# A minibinder against a bacterial DUF3090 protein

The surface this binder covers has a β-sheet at its center, with a helix on one side and acidic loops nearby. The target is a bacterial DUF3090 family protein, and the binder has 71 residues.

Target sequence: MAFEHHEFELLTVLVAEAIGEPGHRRFRLIAGTEGDLVSLWMEKEQLRALGLAVEQLIEQLGTAGYPVDDLQPDPAPLNGDVPPTAPEYVVSKMAIGYDDERHQLAIFAHDIEQDDDDAPVFAGRATLPAAMALAEEIARVVAAGRPRCPRCGAPIGPEGHVCPHNNGHLPWSPE

Starting binder: NSAYDLVMFRKKNGNILIVRYPRMSREELEEELRKFLRSPKLRRAYSDFIDADVDVEEMVRKNVEAVMRQR

All structures and binding effects here are model predictions, not experimental findings. Each mutant is made from the best design so far, called the incumbent, and is compared with it.

## The sheet face and its rim

Carrying Y46W, the binder is predicted to bind the target much less readily. The tyrosine, in the binder's second helix, packs against target A95, F108 and P120 and hydrogen-bonds to H110. Tryptophan still touches F108, H110 and P120, but loses A95 and the hydrogen bond. The site seems to suit a smaller ring tipped with a hydroxyl, and tyrosine stays.

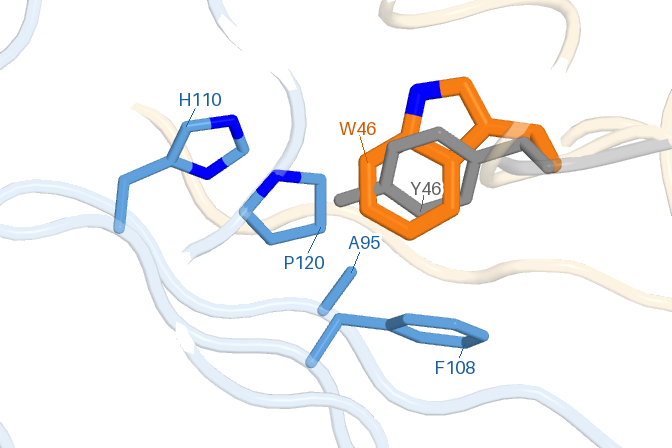
Y46W beside target A95, F108, H110 and P120, with the old side chain gray, the new one orange and target residues blue. Here and below, any dashes link polar atoms that lie close in one sampled model; the text counts only contacts that most of the models share.

F49M in the binder likely makes a poorer partner than the incumbent. From a loop, phenylalanine lies against target G97, Y98, A106 and F108. Methionine keeps the others but misses A106. A flat ring probably covers the small glycine and alanine better than a flexible chain can, and F49 is retained.

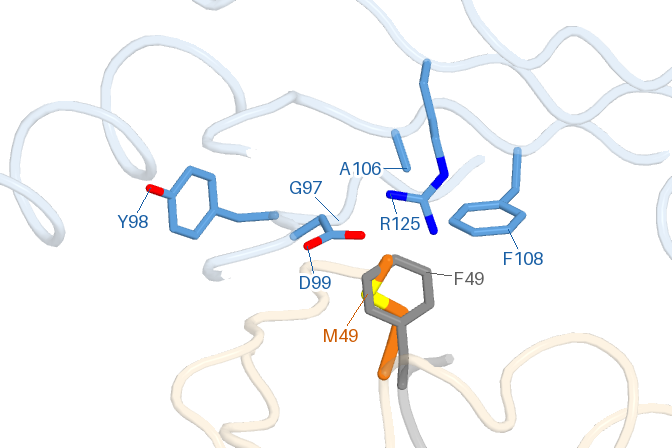
F49M with target G97, Y98, A106 and F108.

Put simply, N15K is expected to make the binder stick far less tightly. Asparagine, in the binder's second strand, rests on target D99 and hydrogen-bonds to the D100 backbone. Lysine trades that bond for salt bridges with D99, D100 and E101, while binder F49 also meets D99. Exposed charge pairs compete with water and may be poor compensation for a well-placed backbone bond. The mutation is dropped.

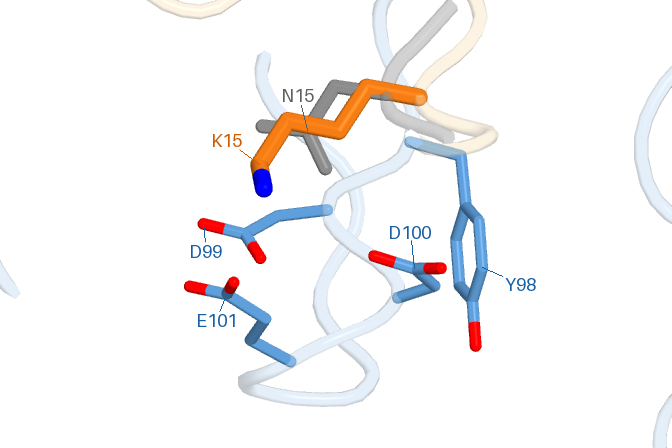
N15K with target D99, D100 and E101.

The binder is altered by L17F, and its predicted grip loosens. Leucine on the same strand touches target F108, and phenylalanine adds A95. Binder Y4 also picks up target A49, but binder Y46 loses A95 and binder A45 loses target P120. The ring may be displacing its neighbors, so leucine remains.

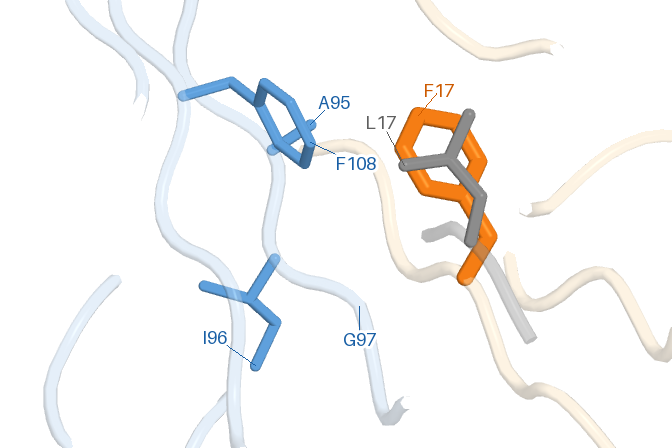
L17F with target A95, I96, G97 and F108.

## The target helix and the patch around P120

With A3P, the binder is predicted to bind more readily. Alanine, in the loop at the binder's N-terminus, has no lasting target contact, whereas proline packs against E45 of the target helix. Proline also restricts the backbone, which may steady this end of the chain. This mutant becomes the incumbent.

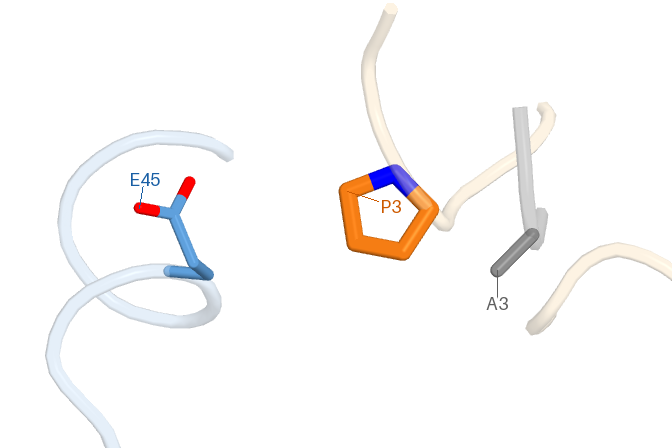
A3P beside target E45.

A45K likely gives a far poorer binder than the incumbent. Alanine in the binder's second helix sits against target P120. Lysine preserves that contact and adds a salt bridge to target E7, while binder R20 gains target A49. These gains do not explain the outcome, though a long, charged chain may be costly to fit here. Alanine is kept.

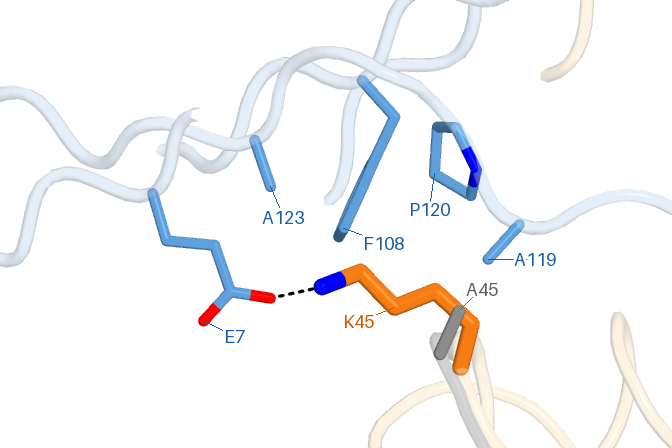
A45K with target E7, F108, A119, P120 and A123.

In short, R20L makes the modelled binder stick more tightly. Arginine, in the second strand, packs on target Q46 and hydrogen-bonds to its backbone. Leucine instead settles against target A49, L50 and M94, preserving the backbone pairing with M94. Covering this nonpolar patch between helix and sheet apparently outweighs losing the Q46 bond, along with the contacts of binder I16 and L17 with target L57 and F108, respectively. The incumbent now carries A3P and R20L.

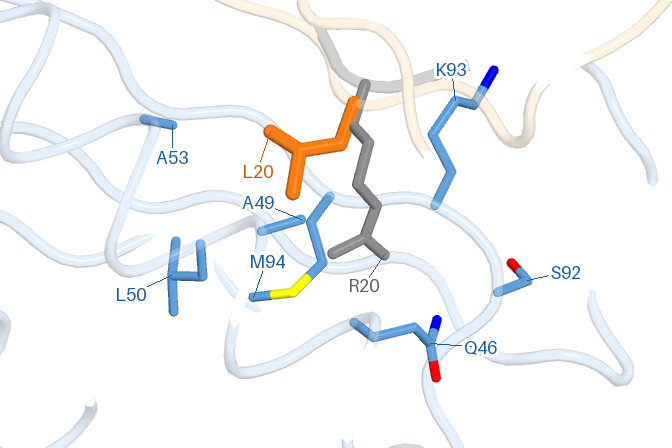
R20L with target Q46, A49, L50 and M94.

The binder is next altered by I18M, leaving its computed grip about as it was. Isoleucine packs on target L57 and I96 and pairs with the I96 backbone. Methionine does the same and extends to A53 and Q56, but binder L20 loses its packing on M94. Gain and loss may cancel, and the incumbent stands.

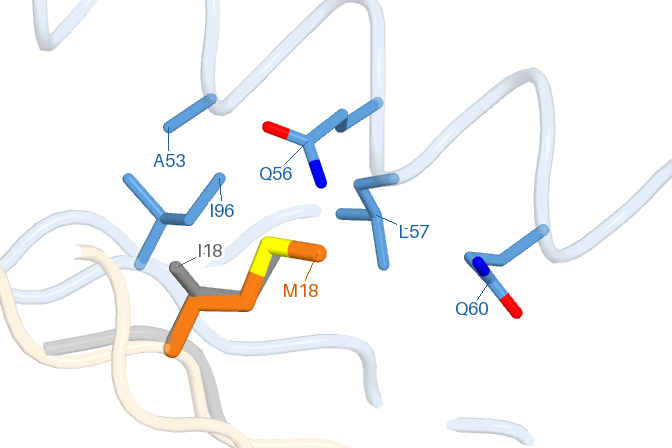
I18M with target A53, Q56, L57 and I96.

Given Y4W, the binder is expected to bind much as before. In the binder's first strand, either ring lies against target E45, Q46 and A49. The larger one finds no new partner, so tyrosine stays.

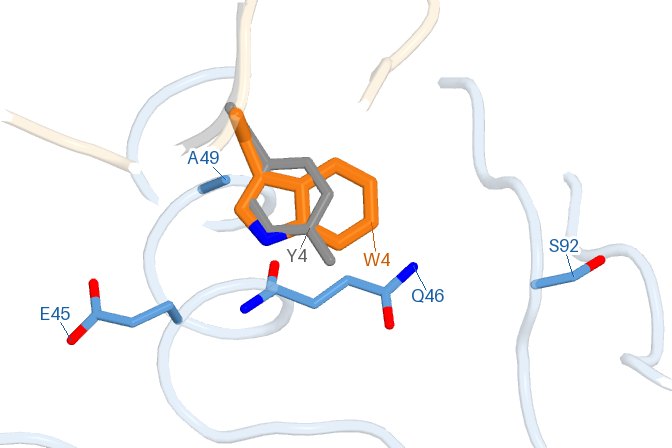
Y4W with target E45, Q46 and A49.

## The acidic loop and the neighboring sheet

K41E in the binder is likely on par with the incumbent. Lysine, in the second helix, touches target D117 and forms a salt bridge with D118. Glutamate gives up the bridge and rests against D118 and A119. Tolerance of a charge reversal suggests that this bridge contributes little. The mutation is not adopted.

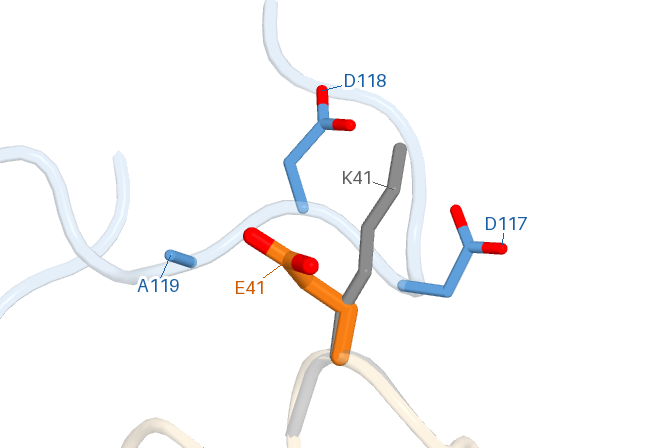
K41E with target D117, D118 and A119.

Simply put, L17R is predicted to make the binder stick less tightly. In the incumbent, leucine only grazes target A95, I96, G97 and F108; arginine brushes just I96 and G97. Binder F36 replaces V19 against target K93, binder S39 bonds to the target D117 backbone, and binder D48 approaches the like-charged target D99. Together with L17F, this suggests that larger side chains disturb the surrounding fit. Leucine is retained.

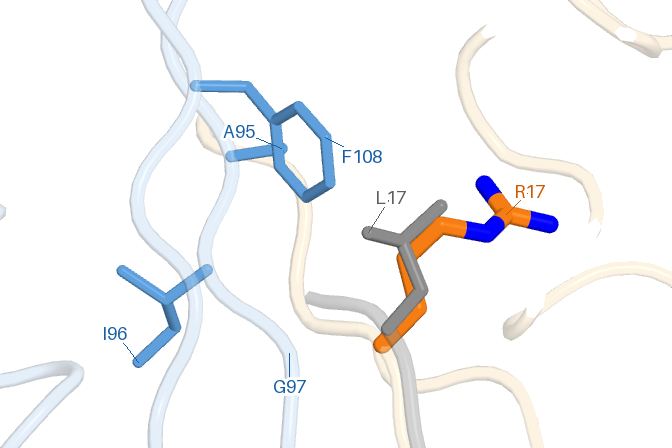
L17R with target A95, I96, G97 and F108.

The binder is changed by L42V, and its modelled grip is essentially unchanged. Leucine in the second helix packs on target D117, while the shorter valine only skims D117 and D118. Binder S39 takes over from K41 against D117 and bonds to its backbone, and binder F36 meets target K93. Neighbors seem able to compensate, and the incumbent stays.

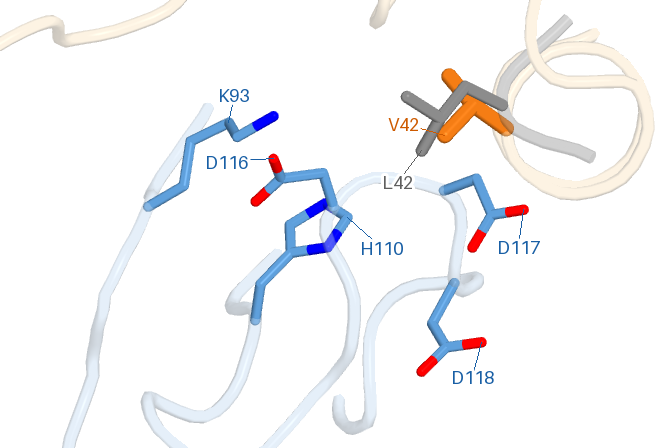
L42V with target D116, D117 and D118.

Bearing S39L, the binder is predicted to bind about as readily as before. This loop serine hardly reaches target D117, whereas leucine packs on D116 and D117. Binder K35 gains packing on D116 and binder L17 on target A95 and F108, but binder L42 loses D117. Nonpolar bulk probably earns little against aspartates, and serine remains.

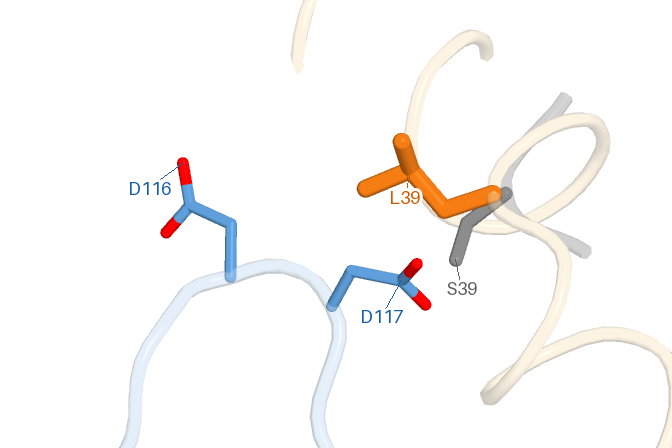
S39L with target D116 and D117.

## The margins of the interface

I16M likely leaves the binder level with the incumbent. This second-strand position pairs with target Y98 through its backbone. Methionine maintains the pairing and adds packing on target Q60, L61 and Y98, while binder I18 reaches target A53. The contacts do not show why this brings no benefit, and the mutation is set aside.

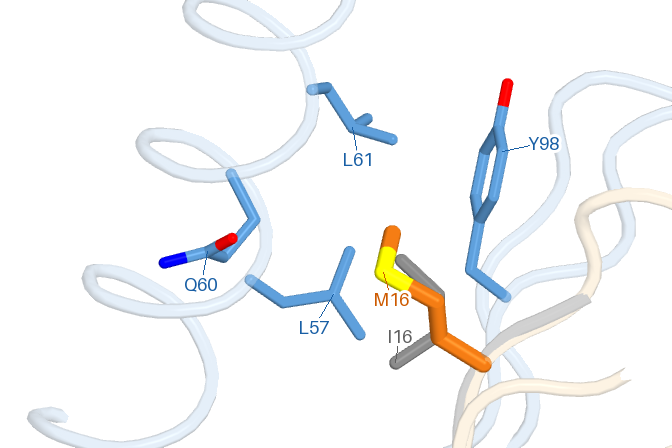
I16M with target L57, Q60, L61 and Y98.

Put plainly, L42K should, by prediction, leave the binder sticking about as before. Lysine exchanges leucine's packing on target D117 for contact with H110 and hydrogen bonds to the D116 and D118 backbones, but it approaches the positive target K93. Binder L17, S39 and K41 gain contacts with target F108, D117 and D118, respectively. As with valine, the position appears permissive, and leucine stays.

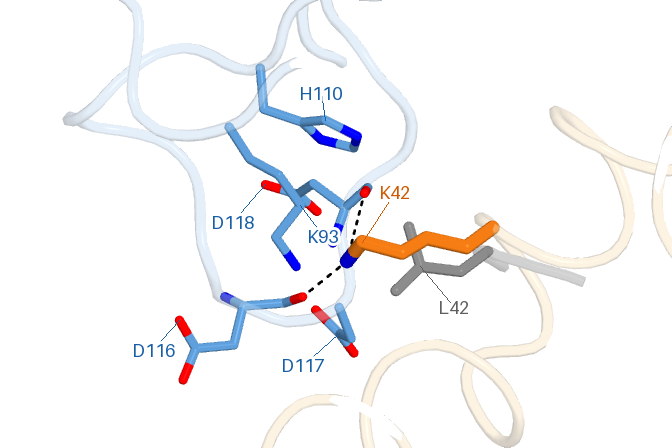
L42K with target K93, H110, D116 and D118.

The binder is altered by N63A, and its expected grip stays about the same. Neither side chain, in the binder's third helix, makes steady contact with the target. Binder F36 picks up target K93 without evident benefit, and the incumbent is unchanged.

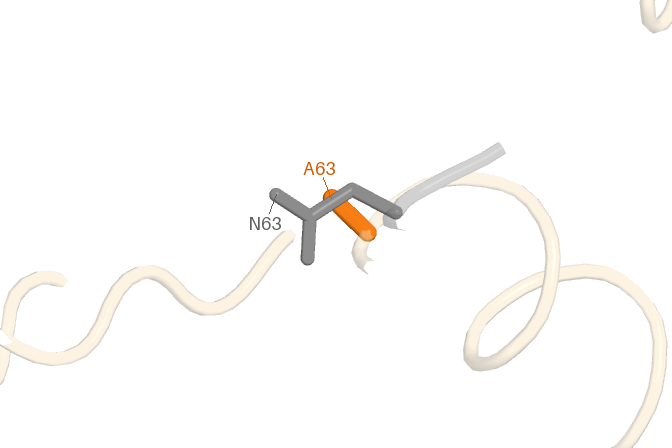
N63A, with no target residue close enough to be drawn.

## What the target wants

The best design combines A3P and R20L. It is predicted to bind far better than the starting binder, and its interface is modelled with confidence.

Final binder: NSPYDLVMFRKKNGNILIVLYPRMSREELEEELRKFLRSPKLRRAYSDFIDADVDVEEMVRKNVEAVMRQR

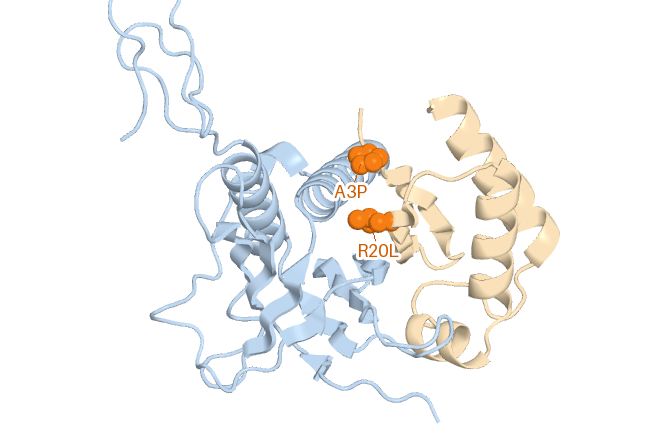
The final complex, with the target pale blue, the binder pale orange and side chains that differ from the start shown as orange spheres.

The predictions favor a binder strand whose backbone at positions 16, 18 and 20 pairs with target Y98, I96 and M94. Toward the target helix, they favor nonpolar leucine at binder position 20 and proline at position 3. On the sheet face, they favor binder Y46 for packing and its bond to target H110, with binder F49 covering target G97 and A106. Compact side chains suit the neighboring binder positions: asparagine at 15 for the target D100 backbone, leucine at 17, and alanine at 45 against target P120.

Binder positions 4, 16, 18, 39, 41, 42 and 63 tolerate the substitutions tried, without predicted gain. The predictions argue against enlarging positions 17 or 46, removing the ring at 49, or placing lysine at 15 or 45, even where it forms salt bridges with this acidic target.